Q: The target is the immunity protein Imm1 from Streptomycetaceae: MSEQPAERWEFTDRPPGSGAAAGPGGDAVGELRRRIAGGRGENWLRSSRGRELAVVSNGERAMVMLLAGPGDPGEHAVDPGADGWSDGFLLADGQQDEYPDADTVPLDRALELVGHLLETGAPPADAPWSVDR

The starting binder is a nanobody: QLQLVESGGGLVQPGGSLRLSCEASGSLISIYIMAWYRQAPGKQRELVAWIKNDGTTVYADSVKGRFTISRDNAKNTVYLQMNSLRPEDTAIYYCAARRFWKPGWKTHWGKGTPVTVSS

Predicted structure:
């Protein structure tokens, strides 16, 4: 079996190879937290294997979604038993979205999930998750 | 191209019921998440009810227990059963469809059907 290089992740608003935001030695979670606290709620990362990760936050909750590639409906983190919805998810183009609370997670949980995913390539095995394909 | 046409709105007394329908054409709703929104005069459009492809539903707190969203994929139609209507339910009701309720996916809107609940 051939050896595979470790998957690396970079924010999509930066040139490829300009410096990994994620992976061993990176601080992608810290960067995400700073961006969100500064009012930038929609953030995307792309991996060296062509996957995409999006975190869209209203400051309290986040939609966390993972795509295998362009056009993939993807997968997303869920919060089973949450019974409501939240708004204020400001996208980069100025559009505001709302999502059911069950399809988002609390922000601190979102950042934990992202950290695990960037380190291991997958969300935690026991994390509630939806495959939307 | 997906098109959405609402019907069933009208004038109703407080405590009454109405059933709204949203008939889709140009594409099958089986691949869409469907929703009802409403907009009262002078207010922002707000989400009322949401139904996924698998039948999972979410409701605004103001309508829980009184409104029921449902879908009939064979008829390419989404419904909103509105019971125990109140004057504050007065609004134009809009059907909406989105392939995935996520960033990067466009919402398709109907033209709306007016509902008036008058005492």
């Amino acid at each position: 079996m051939s050896e595979q290089p470790a998957e690396r992740w970079e924010f999509t608003d930066r040139p490829p190879g300009s410096g990994a935001a994620a992976g061993p030695g990176g601080d992608a979670v810290g960067e995400l937290r700073r961006r969100i606290a500064g009012g930038r709620g929609e953030n995307w990362l792309r991996s060296s294997r062509g996957r995409e990760l999006a975190v869209v936050s209203n400051g309290e909750r986040a939609m966390v979604m993972l795509l295998a590639g362009p056009g993939d409906p993807g997968e997303h983190a869920v919060d089973p038993g949450a019974d409501g919805w939240s708004d204020g998810f400001l996208l980069a183009d100025g559009q505001q979205d709302e999502y059911p609370d069950a399809d988002t997670v609390p922000l601190d949980r979102a950042l934990e999930l992202v950290g695990h995913l960037l380190e291991t390539g997958a969300p935690p095995a026991d994390a509630p998750w939806s495959v939307d394909r | 191209q997906l098109q959405l046409v609402e019907s069933g709105g009208g004038l109703v007394q407080p405590g009454g019921s109405l059933r709204l329908s949203c008939e889709a054409s140009g594409s099958l709703i089986s691949i869409y998440i469907m929703a009802w929104y409403r907009q009262a005069p002078g207010k922002q459009r707000e989400l009322v009810a949401w139904i996924k492809n698998d039948g999972t539903t979410v409701y605004a707190d103001s309508v829980k227990g009184r409104f029921t969203i449902s879908r009939d994929n064979a008829k390419n139609t989404v419904y909103l059963q509105m019971n125990s209507l109140r004057p504050e339910d007065t609004a134009i009701y809009y059907c909406a469809a989105r392939r995935f309720w996520k960033p990067g996916w466009k919402t398709h809107w109907g033209k709306g059907t007016p509902v008036t609940v008058s005492s």

Where do they meet?

A: The site combines a largely hydrophobic strand surface, including target V56, M63 and M65, with loops bearing W85, P73, Y99 and P100, and the acidic D97, E98, D103 and D132. The binder reaches it through CDR3, CDR2 and framework residues such as Y37 and L47. Numbering runs sequentially along each chain and follows no antibody scheme. All structures and shifts in binding here are computed, and none is confirmed by measurement.

Q: Each step alters the best design so far, the template. What do L28T and T107K do to the starting one?

A: The variant is predicted to bind far more tightly and becomes the template. Binder position 28, in CDR1, has no steady contact before or after. In CDR3, T107 also has none, but K107 forms salt bridges with target D97 and E98. That charge pairing is the likely explanation, though neither swap is tested alone.

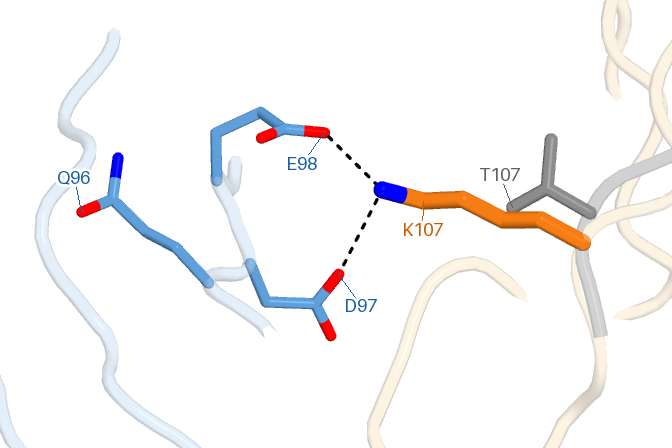
T107K beside target Q96, D97 and E98, with the old side chain gray, the new one orange and target residues blue. Here and below, any dashes link polar atoms that lie close in one sampled model; the text counts only contacts that most of the models share.

Q: What happens with R98N in CDR3?

A: Predicted affinity is far lower, so the template stays. Binder R98 makes a salt bridge with target D97, whereas the asparagine variant cannot be placed reliably on the target. A short, neutral amide presumably cannot stand in for a long, charged side chain.

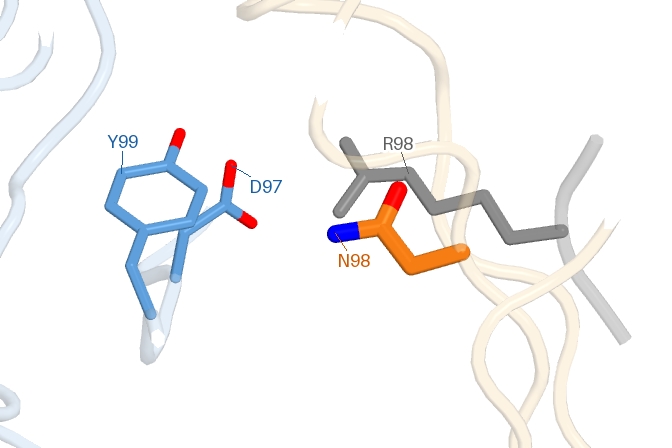
R98N with target D97 and Y99.

Q: And R98T?

A: It is far inferior by the score. Threonine makes no lasting contact, so the bridge to target D97 goes, and binder K107 also loses its bridge to target E98. This suggests that R98 helps position other parts of the loop.

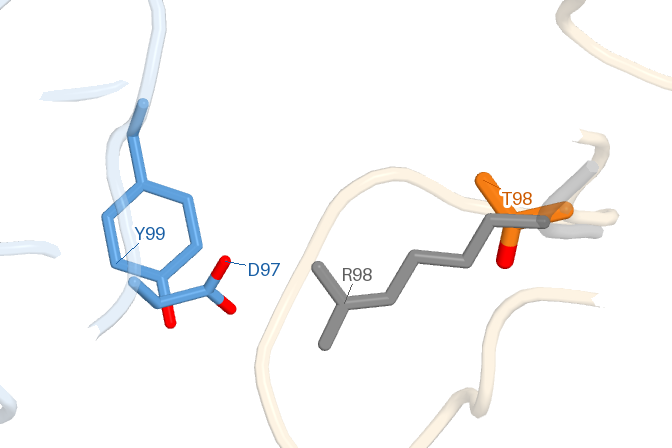
R98T near target D97 and Y99.

Q: How does K52Y fare together with P103V?

A: The pair is predicted to bind much more weakly. In the template, K52 of CDR2 only grazes target D103, while P103 of CDR3 rests against target V56, M65 and Y99. The variant has no dependable pose. Valine is hydrophobic but lacks the ring that restrains proline's backbone, which may matter, although either swap could be responsible.

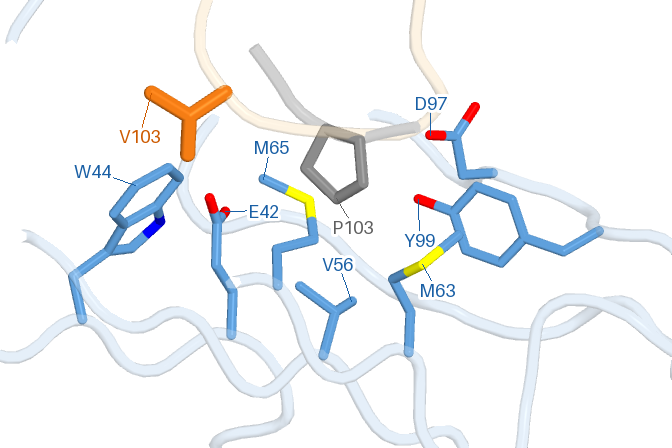
P103V laid onto the earlier design's pose, among target residues including W44, V56, M65 and Y99.

Q: What about K102N in CDR3?

A: Predicted affinity is higher, and N102 joins the template. The lysine lies against target M63 and M65, hydrogen-bonds to the P73 backbone and pairs with D132. Asparagine keeps the M65 contact and bonds to the backbone of both D72 and P73.

Elsewhere, binder W50 gains packing with target W85, E98 and Y99, while binder W101 loses its bond to the target E98 backbone and binder P103 leaves target M65 and Y99. The compact amide may let the interface settle in a way that outweighs the lost salt bridge.

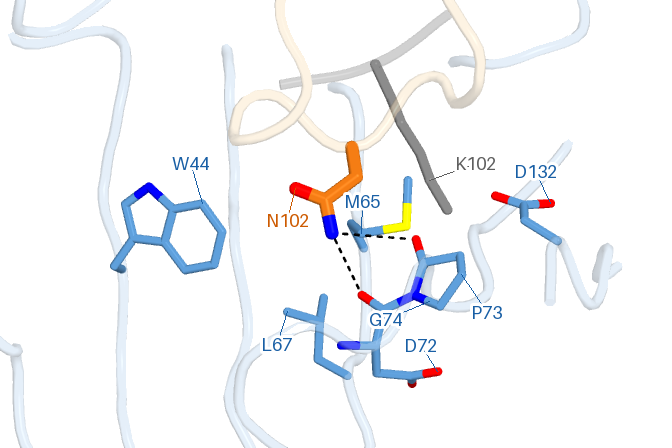
K102N with target residues including M65, D72, P73 and D132.

Q: Suppose W50R is combined with N102S?

A: That variant is predicted to bind far more weakly, and it sits in a different pose. W50 in CDR2 spans target W85, E98, Y99 and P100, but arginine offers just a salt bridge to E98. Binder S102 lacks asparagine's backbone bonds and merely brushes target M65, D97 and Y99. The new charge pair apparently cannot repay the combined losses.

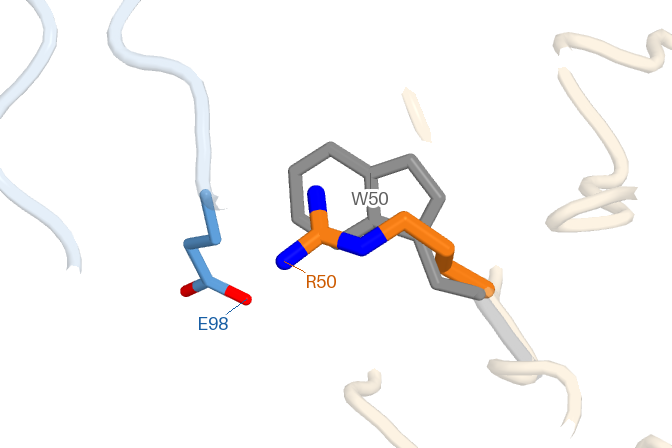
W50R and target E98, with the old binder laid onto the new pose.

Q: What does F100W do in CDR3?

A: It lowers predicted affinity sharply. Phenylalanine touches target P73 and D132, and tryptophan keeps only P73. Binder L47 gains contact with target E98, but binder N102 loses its bond to target P73 and binder K107 its bridge to target E98. The larger ring may push the loop out of position.

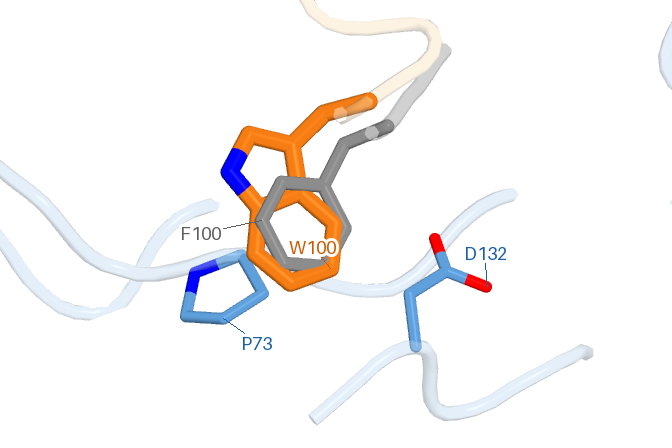
F100W beside target P73 and D132.

Q: And G104P, in the same loop?

A: This step is far inferior by the score. The glycine makes only glancing contact with target W44, and the proline variant yields no trustworthy pose. With so little contact to lose, the cause may lie in the backbone, since glycine allows angles that proline forbids.

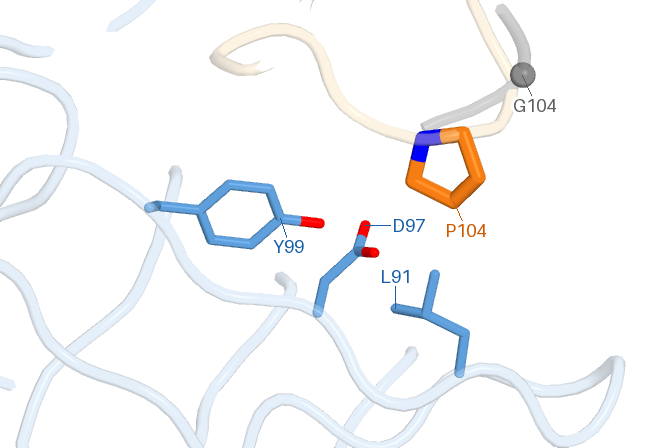
G104P with target L91, D97 and Y99.

Q: What comes of R98K with W101L?

A: The variant is predicted to bind more weakly. K98 keeps the charge but not the bridge to target D97. Binder W101 covers target M63, Y99, P100 and D103, while leucine reaches only H76 and D103. Binder P103 picks up target M63, but binder W50 loses target W85, E98 and Y99. Reach and aromatic surface may both count, though their shares cannot be separated.

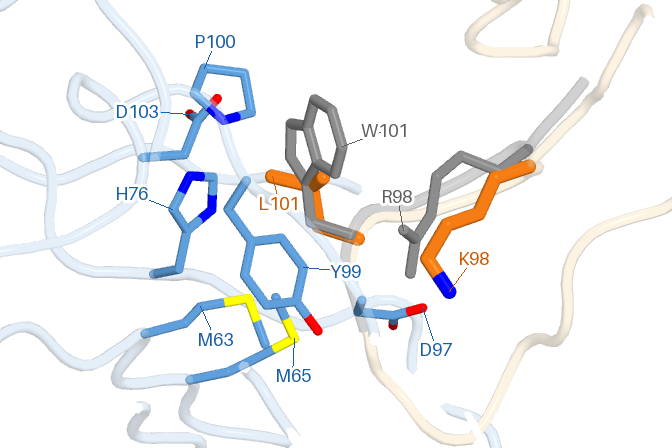
W101L and R98K amid target residues including M63, H76, D97, Y99 and D103.

Q: How does V58R in CDR2 compare with the template?

A: Its predicted affinity is lower. Valine sits against target W85. Arginine keeps that contact, adds packing with target D83 and hydrogen-bonds to its backbone, while binder L47 gains target E98. These added contacts do not explain the decline.

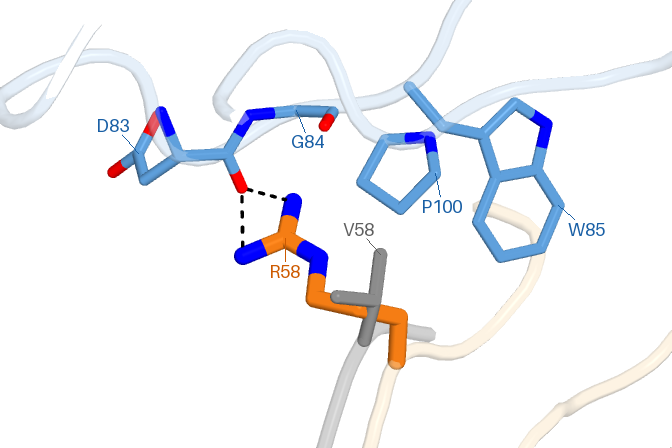
V58R beside target D83, G84, W85 and P100.

Q: What about R98N plus K107P?

A: Predicted binding is far weaker. In the template, both binder residues pair with target D97, and K107 also pairs with target E98. The swaps remove both positive charges, and no reliable pose emerges. R98N is already very costly alone on an earlier template, so the proline's own effect is unclear.

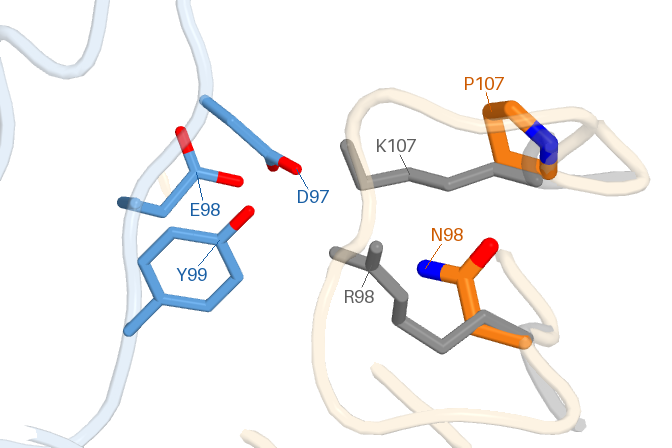
K107P and R98N laid onto the earlier design's pose, with target D97, E98 and Y99.

Q: What is the effect of K52H?

A: It is inferior by the score. In this template, binder K52 forms a salt bridge with target D103, while histidine finds no steady partner. Being shorter and mostly uncharged at neutral pH, it is probably a poorer match for that carboxylate.

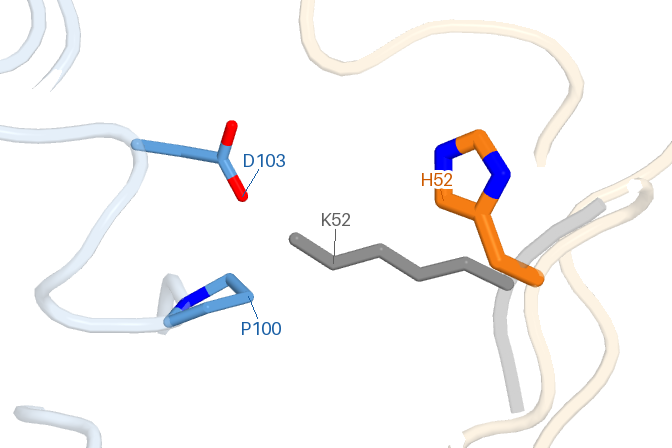
K52H near target P100 and D103.

Q: And K106N in CDR3?

A: The variant is predicted to bind more weakly. Binder K106 pairs with target D93, and asparagine holds no consistent contact. Here an amide gains nothing visible in return for the lost charge, which may be why the same exchange fares differently at binder position 102.

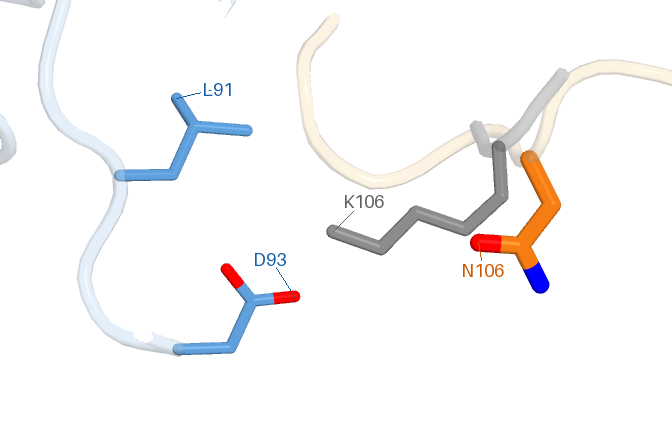
K106N with target L91 and D93.

Q: How do W50F and K52Y do together?

A: Predicted affinity is lower. F50 retains target P100 but gives up W85, E98 and Y99. Binder Y52 leans on target P100 and replaces the salt bridge to D103 with a hydrogen bond. Target E98 gains contact with binder L47 but loses its bridge to binder K107. The smaller ring and the missing charge could each contribute.

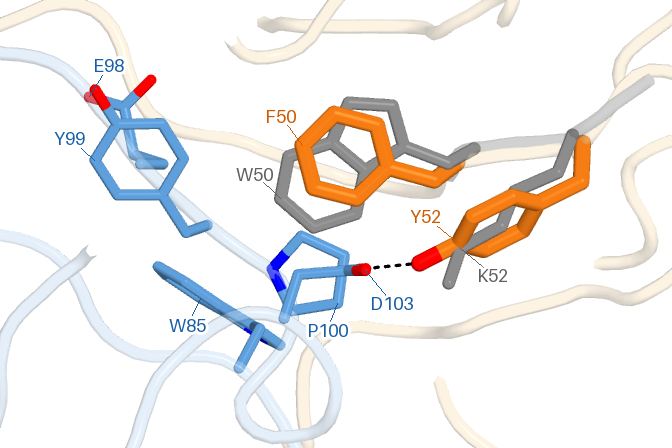
W50F and K52Y with target W85, E98, Y99, P100 and D103.

Q: What follows from V58N with R98G?

A: The pair is far inferior by the score. It replaces the valine lying against target W85 and the arginine paired with target D97, and the binder's placement becomes uncertain. Losing R98 could be enough, given the earlier steps, but V58N is not tested separately.

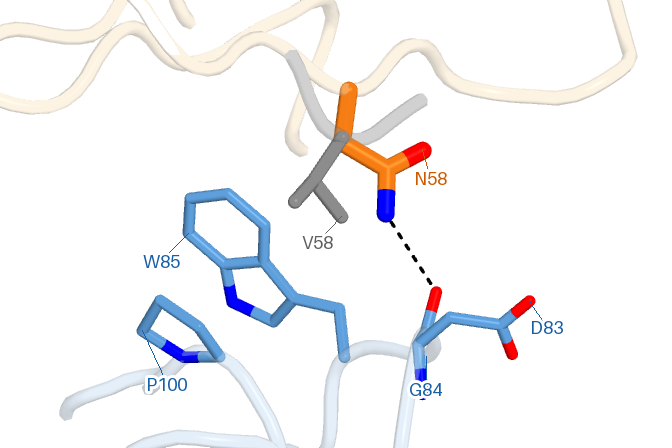
V58N near target D83, G84, W85 and P100.

Q: What does an aromatic swap, R98Y, give?

A: Predicted affinity falls steeply. Tyrosine cannot reproduce arginine's salt bridge with target D97, and no convincing pose is found. Bulk and a hydroxyl group seem to be no substitute for positive charge.

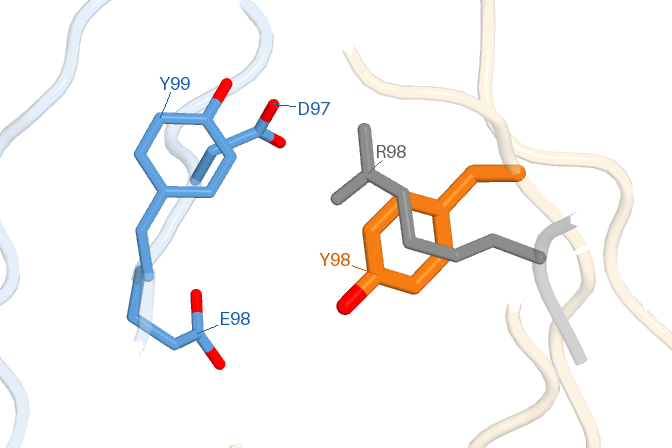
R98Y beside target D97, E98 and Y99.

Q: And R98I with F100M?

A: This variant is predicted to bind much more weakly. The template has R98 paired with target D97, and F100 against target P73 and D132, but the variant's pose is too uncertain for new contacts to be read. The result fits the other losses of R98 and says little about methionine.

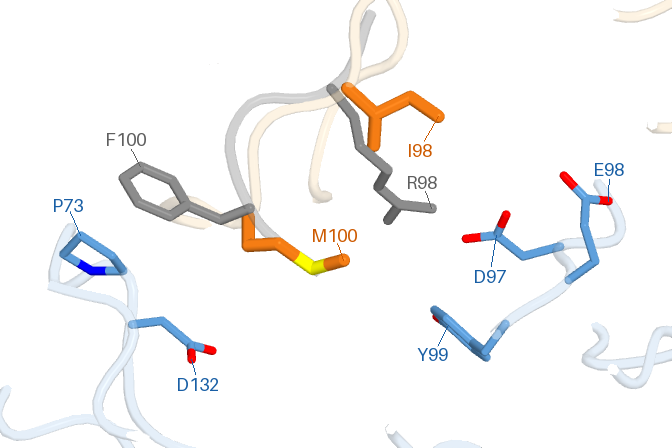
F100M and R98I laid onto the earlier design's pose, with target residues including P73, D97 and D132.

Q: What happens with F100S?

A: It is predicted to bind more tightly and becomes the template. Serine gives up phenylalanine's contact with target D132 but stays against P73 and hydrogen-bonds to its backbone, while binder N102 loses its own bond there. Binder R99 now touches target P73 and bonds to the D132 backbone, and binder V58 gains target P100. A small polar residue may give its neighbour room to approach, which would also fit the poor showing of bulky tryptophan.

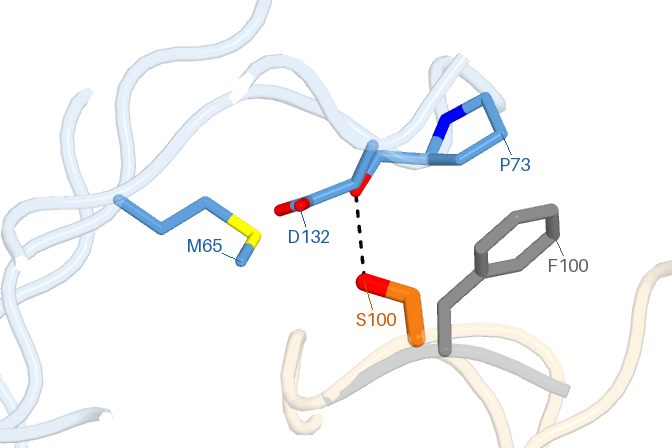
F100S with target M65, P73 and D132.

Q: Which design is best overall?

A: The one carrying L28T, F100S, K102N and T107K, which has a confidently modelled interface and far higher predicted affinity than the start: QLQLVESGGGLVQPGGSLRLSCEASGSTISIYIMAWYRQAPGKQRELVAWIKNDGTTVYADSVKGRFTISRDNAKNTVYLQMNSLRPEDTAIYYCAARRSWNPGWKKHWGKGTPVTVSS

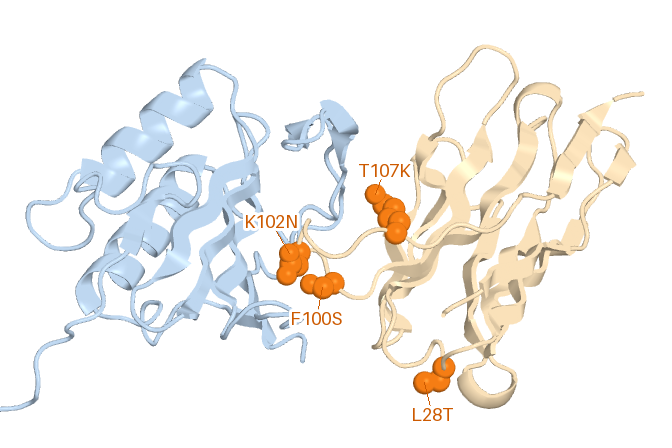
The whole final complex, with the target pale blue, the binder pale orange and side chains that differ from the start as orange spheres.

Q: So what does this target want from a binder?

A: The predictions favor long, positive side chains facing its acidic residues. The clearest case is binder R98 at target D97, since every variant replacing it fares worse. Lysines suit binder positions 52 and 106, opposite target D103 and D93, and probably 107, also at target D97.

They also favor broad aromatic packing around target Y99 and P100 from binder W50 and W101, though that evidence comes from paired swaps. Binder L47 and V58 cover target W85, and binder Y37 hydrogen-bonds to target E98. Near the backbone of target D72 and P73, small polar residues do best, as binder S100 and N102 show, while binder P103 rests on target E42, W44 and V56.

The predictions disfavor removing those positive charges, enlarging the ring at binder position 100 or putting proline at 104. Extra contacts alone are no assurance of higher predicted affinity, as V58R shows, so each swap needs judging across the whole interface.